Q: What is the target here, and what binds it?

A: The target is a DUF2267 domain-containing protein from Alphaproteobacteria, and the chain shown may be only one domain of it. The binder is a nanobody, a single antibody domain that usually meets its target through three loops, CDR1, CDR2 and CDR3. Structures and outcomes alike are computed by models; nothing here is measured in an experiment.

Q: These are the two starting sequences, each numbered sequentially along the chain shown.
Target: MRQDSRMQELIDRIVTASGLSPEKAEKGLGIMLNLIQTQGNQNKVQELFDKLPGAAELARAQGGDGAGKGGGGLLGMLAGGMMGGPLAAISKLSAAGLSMDQIKALGTTTLDYAKEKAGAPLVKEVAGSIPGLSGYV
Starting nanobody: QVQLQESGGGLVEAGGSLRLSCLGSGLVSSLMYMGWFRQAPGKEREFVASINLKSGSTNYADSVKGRFTISRDNAKNTVYLQMSSLKPEDTAVYYCAGLKPDLSLVWGQGTQVTVSS

This is the structural model for those sequences.
């Protein structure tokens, strides 16, 4: 199975900013995108992800447990491992081996990239409604 | 510095109720979130519930929605987990956690909950 490279530019920026390995940067990005997908306003999240090709796939990979088994709905898929909001997301990032400084670099880099691709107003609207991310927009 | 201490665990029959408490000490007013995780033998620690300490907004794992309620008493620096309709699969060590503004996590020592059938 080939990895989708549409997010490679962002992964590369995260590696540069954080010092993470490419593998950890991709995993951390997926966890953060899943947080945004599950905790943000759904209409605005959809609009944001339309401007970030590959983001929904990375988010789903980190939340993609058995929500699809037995014909589960979209909410089940989106609610995977990130239903607990920022507390759960930070716990998962820390368990993946990211330090606090690396988590901050991941967050800053991801939101700056999103602003570049989708415009600051949309990103502020989505991330501003998610505690723990609102200070980065 | 923040320390967290859980209490209220114990043995309860299926269908019963327990209330867990998590007492914070130190700079507890700086925490953004507090919440609960649990770990059953041989399983990974899983998220149970959280509360935003400023807004009061809550999140729950699907497996506990409708049965567990997280609440807070800011005057006592305490967060509670009211557990009802307990099932044997709720048996686990329950850990309190807090999220600091610097994004670091604080963990308690855990309290055992055992639900007998």
What does the site look like?

A: It is mostly greasy and rich in glycine. Helices supply the target's Pro86, Leu87, Ala88, Ile90 and Ser91, with Gln39, Met100, Lys104 and Tyr136 further out. Loops supply Met82 to Gly85 and the pair Pro131 and Gly132. In the starting model, binder Leu99, Leu103 and Leu105 from CDR3 cover the Leu87 and Ile90 region, Tyr33 from CDR1 lies on Pro86 and Pro131, and the side chain of Ser50 in CDR2 hydrogen-bonds to the backbone of Gly84. Framework residues Phe37 and Phe47 add more greasy contact.

Q: Take L99Y with L103Y, two CDR3 substitutions. How does that variant compare with the starting design?

A: It comes out behind in the prediction, so the starting design remains the working design. Leu99 packs against the target's Pro86, Leu87 and Ile90, and Leu103 against Ile90. With both tyrosines, the model no longer settles on a reliable placement. A likely reason is that tyrosine is bulkier and more polar than leucine, but the pair doesn't show which substitution costs more.

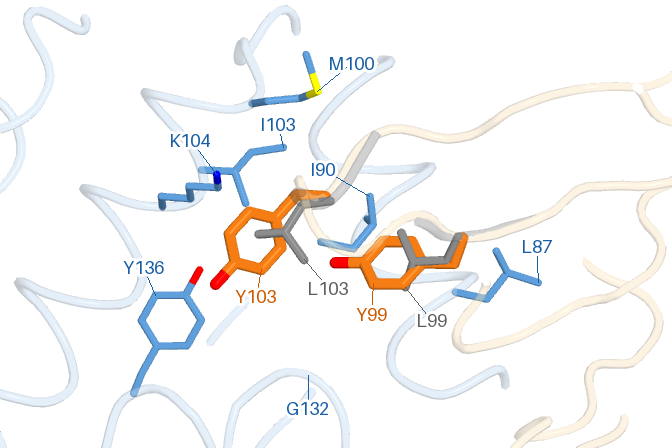
L99Y and L103Y laid onto the earlier design's pose, with old side chains gray, new ones orange and target residues, including Leu87, Ile90 and Tyr136, blue. Throughout, dashed lines are the polar contacts of just the one model drawn; the text follows the consensus of the predictions, so the two can differ.

Q: And Y33W, in CDR1?

A: This variant comes out ahead and becomes the working design. Tyr33 touches the target's Pro86 and Pro131, and Trp33 touches the same two. The larger aromatic surface probably suits the prolines, though the list of contacts is unchanged.

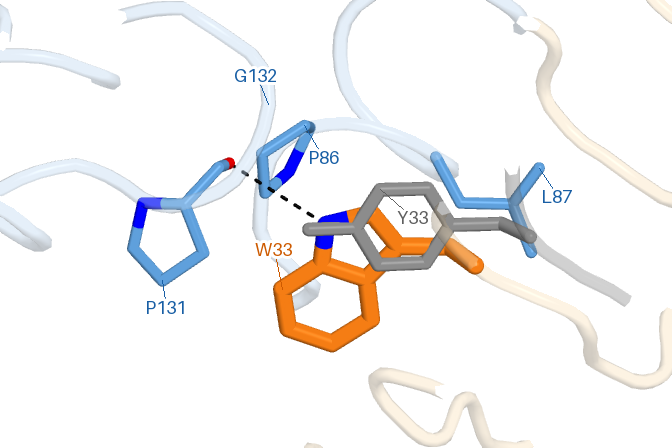
Y33W beside the target's Pro86, Leu87, Pro131 and Gly132.

Q: Next is P101Y with S104Q, both in CDR3.

A: The variant is superior by the score, and both substitutions are carried forward. Pro101 gives up a hydrogen bond from its backbone to the target's Tyr136, and Tyr101 finds no lasting partner in its place. Leu103 also loses Ile90. Against that, Ser104 only grazes Met100, while Gln104 packs on it properly. The longer side chain plausibly helps, but the two changes are not separated.

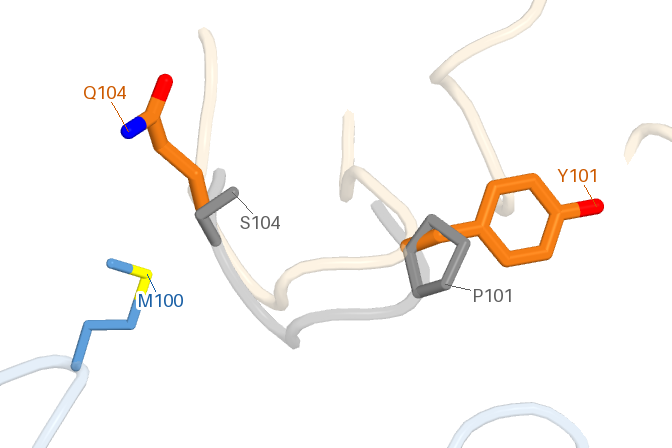
P101Y and S104Q near the target's Met100.

Q: What about N59Q in CDR2 together with L99I in CDR3?

A: It falls far behind in the prediction, and the working design stays. There, Asn59 hydrogen-bonds to the target's Gln39 and packs on Gly84, while Leu99 covers Pro86, Leu87 and Ile90. The variant gives no dependable pose. Both replacements are chemically close to the originals, so size and shape may matter here, but the blame can't be assigned to either one.

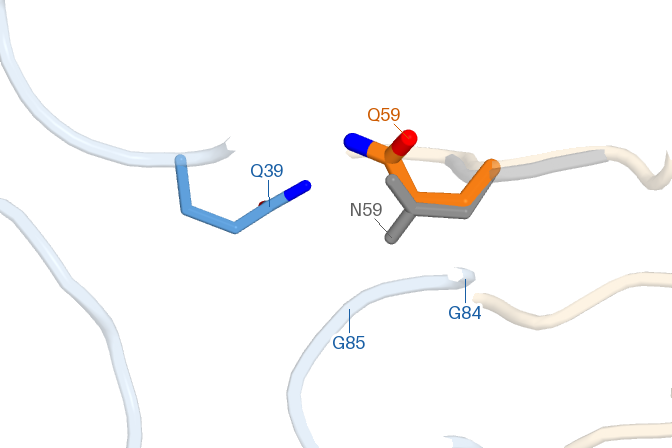
N59Q laid onto the earlier design's pose, near the target's Gln39, Gly84 and Gly85.

Q: N59E with Q104D, then?

A: Far inferior by the score, so neither is kept. Asn59 has the same two partners as before, Gln39 and Gly84, and Gln104 rests on the target's Met100. Neither contact can be read with any trust in the variant. Each substitution swaps a neutral side chain for a negatively charged one, which is a plausible cost on a largely uncharged surface.

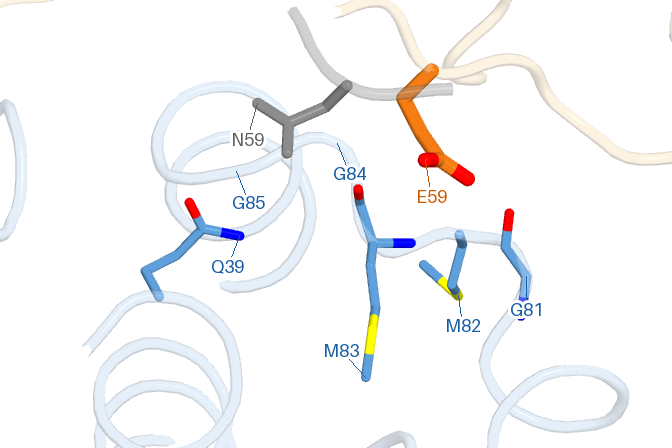
N59E near the target's Gln39, Met82, Met83 and neighboring glycines.

Q: N52F changes CDR2 alone. How does it do?

A: It comes out far behind, and Asn52 stays. Asn52 makes only glancing contact with the target's Pro131, so little is given up directly. Yet the model can't place the variant reliably. One possibility is that Phe52 is too bulky alongside Trp33, which already occupies Pro131.

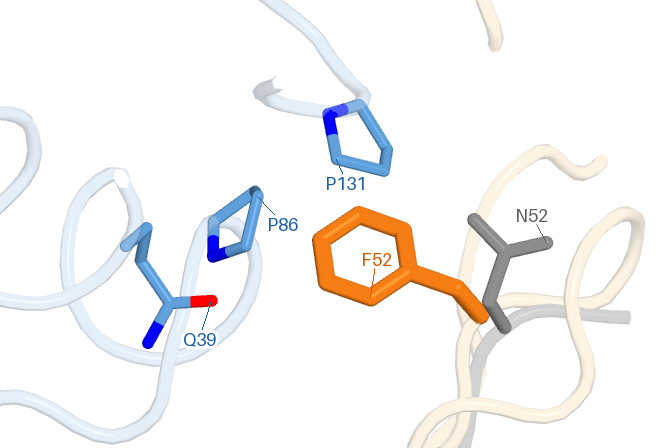
N52F laid onto the earlier design's pose, near the target's Gln39, Pro86 and Pro131.

Q: S50L with N59H, both in CDR2?

A: Far behind again in the prediction; the working design is unchanged. The Ser50 side chain hydrogen-bonds to the backbone of the target's Gly84 and packs on Leu87, while Asn59 holds Gln39 and Gly84. No trustworthy arrangement replaces these. Leucine's side chain can't hydrogen-bond, which probably hurts at position 50, though N59H may contribute as well.

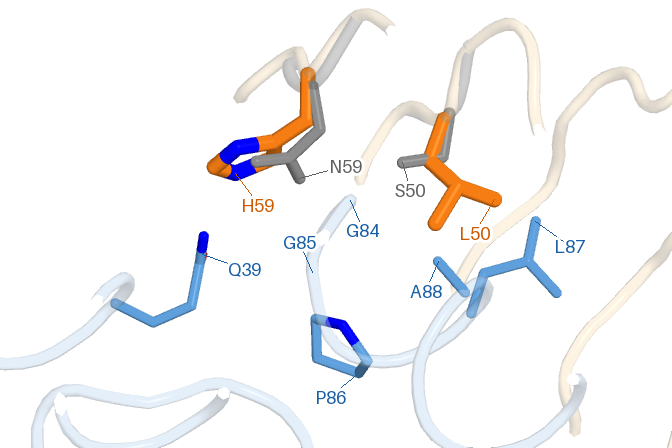
S50L and N59H laid onto the earlier design's pose, near the target's Gln39, Gly84 and Leu87.

Q: M32F in CDR1 with L99M in CDR3?

A: By the score it is far inferior, and it isn't kept. Here the contacts largely survive: Met99 touches the same Pro86, Leu87 and Ile90 as Leu99 does. Phe32 keeps the target's Pro131 but loses Gly132, and Trp33 lets go of Pro131. Leu103 even gains Ile90 and Gly132. These shifts don't explain so large a drop.

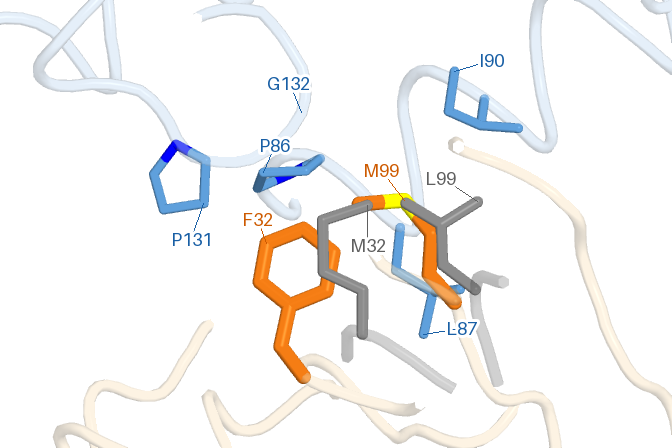
M32F and L99M near the target's Pro86, Leu87, Ile90, Pro131 and Gly132.

Q: G35P, in CDR1, with L99D?

A: The variant lands far behind, leaving the working design in place. Gly35 only brushes the target's Leu87, whereas Leu99 is well packed on Pro86, Leu87 and Ile90. The variant has no pose worth trusting. A charged aspartate is a poor match for that greasy patch, a likely part of the problem, but G35P could matter too.

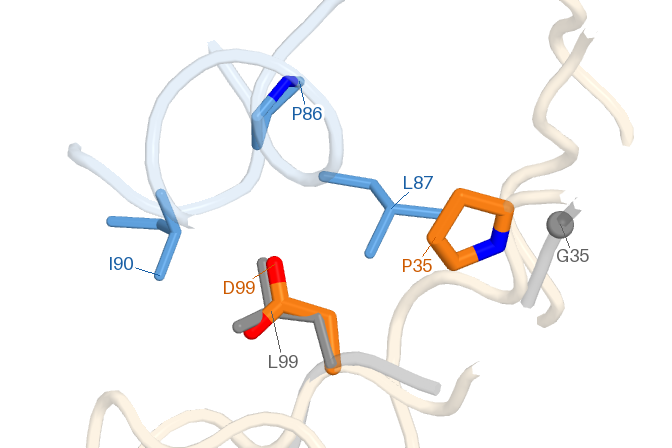
G35P and L99D laid onto the earlier design's pose, near the target's Pro86, Leu87 and Ile90.

Q: G35F with A97M, the latter in CDR3?

A: This is far inferior by the score, and both originals stay. Gly35 grazes the target's Leu87 and Ala97 packs on it. Both are small, and both replacements are much larger, so crowding is a reasonable inference. The model offers no reliable pose in which to check it.

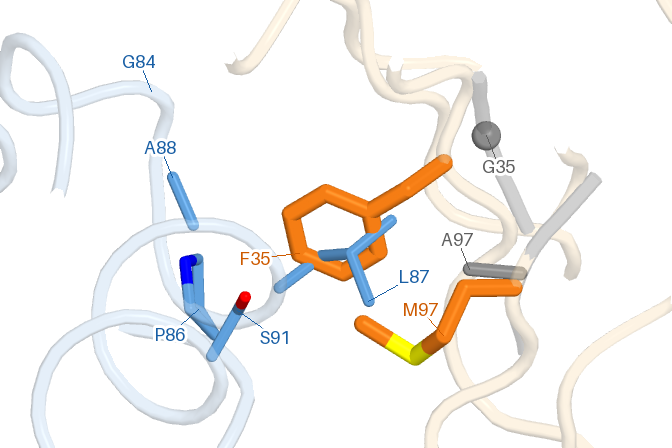
G35F and A97M laid onto the earlier design's pose, near the target's Leu87, Ala88 and Ser91.

Q: D102E is a single CDR3 substitution that keeps the charge. What happens?

A: It comes out behind, though not by a wide margin, and Asp102 stays. Asp102 lightly touches the target's Met100 and Lys104; Glu102 does the same and adds an equally light touch on Tyr136. The contacts give no reason for the loss.

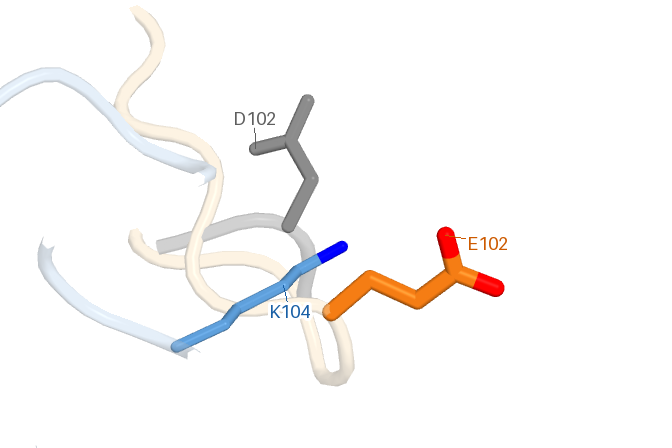
D102E beside the target's Lys104.

Q: L105Y, also alone in CDR3?

A: Far behind in the prediction, so Leu105 stays. It packs on the target's Ile90 and Ser91, and with tyrosine there the pose can't be relied on. As a single substitution, this one does isolate the position. Tyrosine's extra size and polarity probably fit poorly.

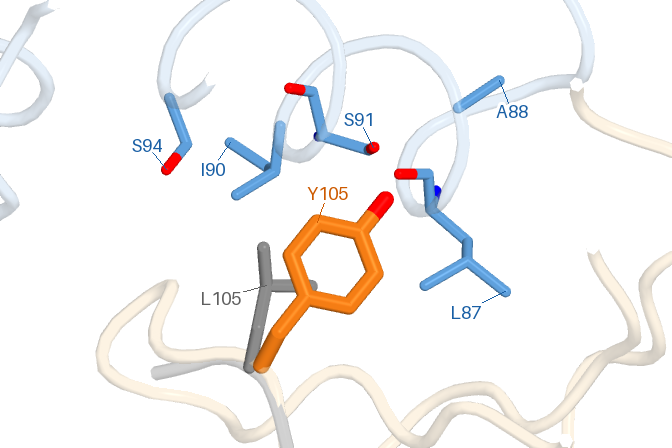
L105Y laid onto the earlier design's pose, near the target's Leu87, Ile90, Ser91 and Ser94.

Q: Now W33Y in CDR1 with N52F in CDR2.

A: The variant comes out ahead and becomes the working design. Tyr33 keeps the target's Pro86 and Pro131, and its side chain adds a hydrogen bond to the backbone of Pro131. Phe52 now packs on Pro131 and Gly132, where Asn52 made only slight contact. Elsewhere, the backbone of Tyr101 bonds to Tyr136 and Leu103 regains Ile90. Since N52F fares badly beside Trp33, the smaller Tyr33 may make room for it.

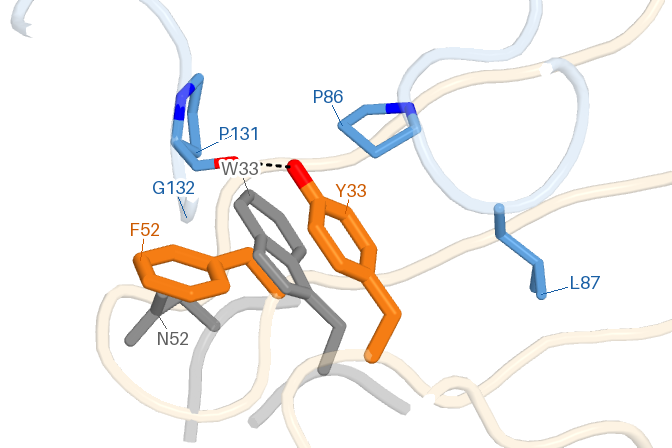
W33Y and N52F near the target's Pro86, Leu87, Pro131 and Gly132.

Q: M32S with F52E?

A: It is far inferior by the score, and the working design holds. Met32 packs on the target's Gly132, but Ser32 has no lasting contact. Glu52 keeps Pro131 and loses Gly132. The hydrogen bonds of Tyr33 to Pro131 and Tyr101 to Tyr136 vanish as well. Trading two greasy side chains for polar or charged ones probably weakens the predicted fit, with the shares unknown.

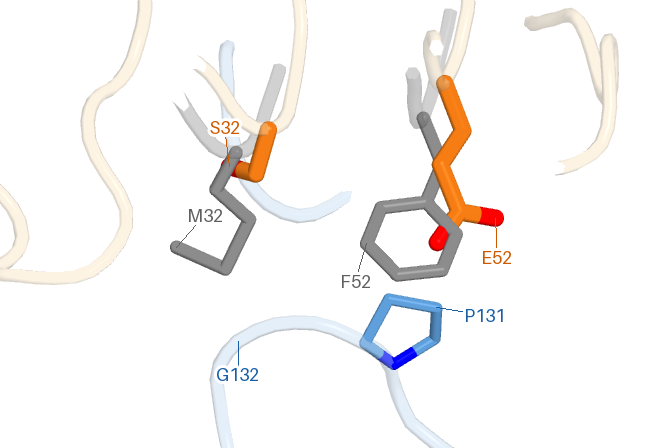
M32S and F52E near the target's Pro131 and Gly132.

Q: Y33S with Y101L?

A: Far behind in the prediction; both tyrosines stay. Ser33 loses Pro86 and Pro131 and merely grazes the target's Leu87, and Leu101 lacks the backbone bond to Tyr136. Met32 picks up Pro131, Leu103 picks up Gly132, and Phe52 exchanges Gly132 for Pro86, without rescuing the variant. Serine is probably too small to cover the prolines.

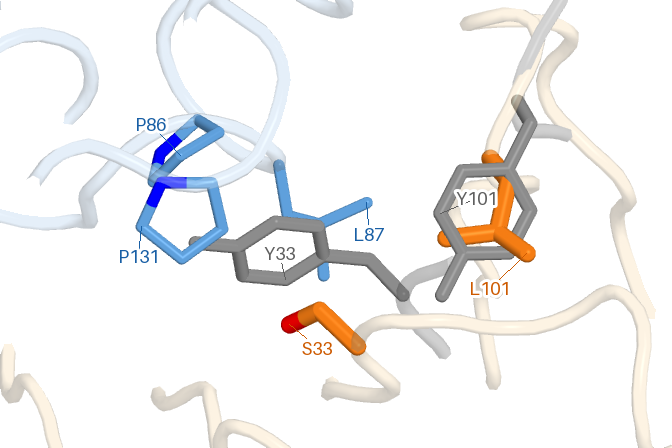
Y33S and Y101L near the target's Pro86, Leu87 and Pro131.

Q: G35T with F52N, which returns position 52 to its starting residue?

A: The variant is far inferior by the score, so Gly35 and Phe52 remain. Phe52 packs on the target's Pro131 and Gly132, and Gly35 just reaches Leu87. No believable pose emerges. Asparagine offers less greasy surface than phenylalanine, which may explain part of the loss; added bulk at 35 may explain the rest.

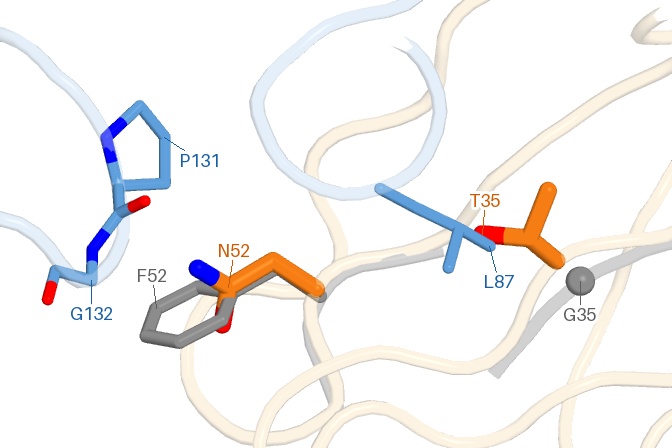
G35T and F52N laid onto the earlier design's pose, near the target's Leu87, Pro131 and Gly132.

Q: Y33P with L99N?

A: It comes out far behind, and nothing changes in the working design. Tyr33 contributes its packing on the target's two prolines and its bond to Pro131, and Leu99 its packing on Pro86, Leu87 and Ile90. The model places neither replacement dependably. Proline has no aromatic ring and asparagine is polar, so both are plausible culprits.

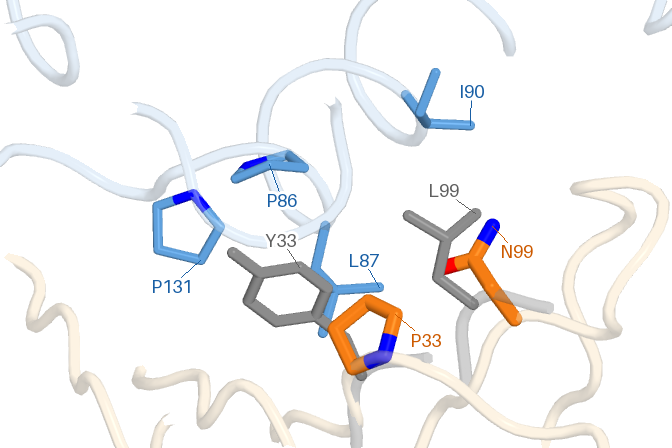
Y33P and L99N laid onto the earlier design's pose, near the target's Pro86, Leu87, Ile90 and Pro131.

Q: And Y33K by itself?

A: Far inferior by the score, so Tyr33 stays. The same contacts with the target's Pro86 and Pro131 are at stake, and the lysine variant has no reliable pose. Here position 33 alone is responsible. A charged, non-aromatic side chain probably can't stand in for tyrosine.

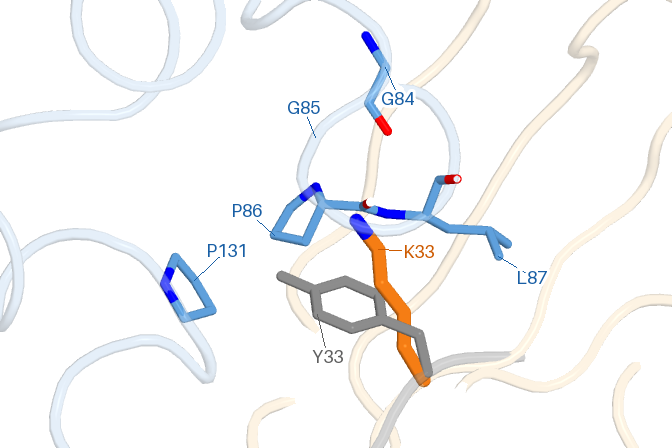
Y33K laid onto the earlier design's pose, near the target's Gly84, Pro86, Leu87 and Pro131.

Q: Which design is best overall, then?

A: The one that pairs Tyr33 with Phe52. It differs from the start by N52F, P101Y and S104Q, since position 33 went to tryptophan and back, and it comes out far ahead of the start in the prediction.
Best design: QVQLQESGGGLVEAGGSLRLSCLGSGLVSSLMYMGWFRQAPGKEREFVASIFLKSGSTNYADSVKGRFTISRDNAKNTVYLQMSSLKPEDTAVYYCAGLKYDLQLVWGQGTQVTVSS

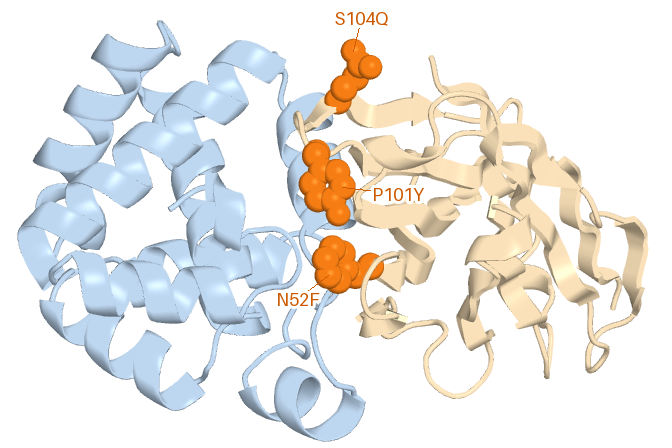
The whole complex, target pale blue and binder pale orange, with the side chains that differ from the start as orange spheres.

Q: So what does this target want from a binder?

A: The predictions favor greasy CDR3 side chains over the target's Pro86, Leu87 and Ile90. Leucine stays at 99 and 105; every replacement tried at 99 loses, but always alongside another substitution, while L105Y loses alone. Position 33 wants an aromatic ring against Pro86 and Pro131: tyrosine and tryptophan both serve, and lysine fails alone. Phenylalanine at 52 is favored beside Tyr33 but not beside Trp33, so those two positions are best chosen together.

Near the target's Gly84 and Gln39, small polar side chains do well: Ser50 and Asn59, with Asn59 outdoing glutamine, glutamate and histidine in paired tests. Gln104 seems to suit Met100, though it arrived together with Tyr101. What to avoid is charge on the greasy patch, and probably bulk at Gly35 and Ala97, which were never tested alone. Even a mild change such as D102E can cost something the contacts don't reveal.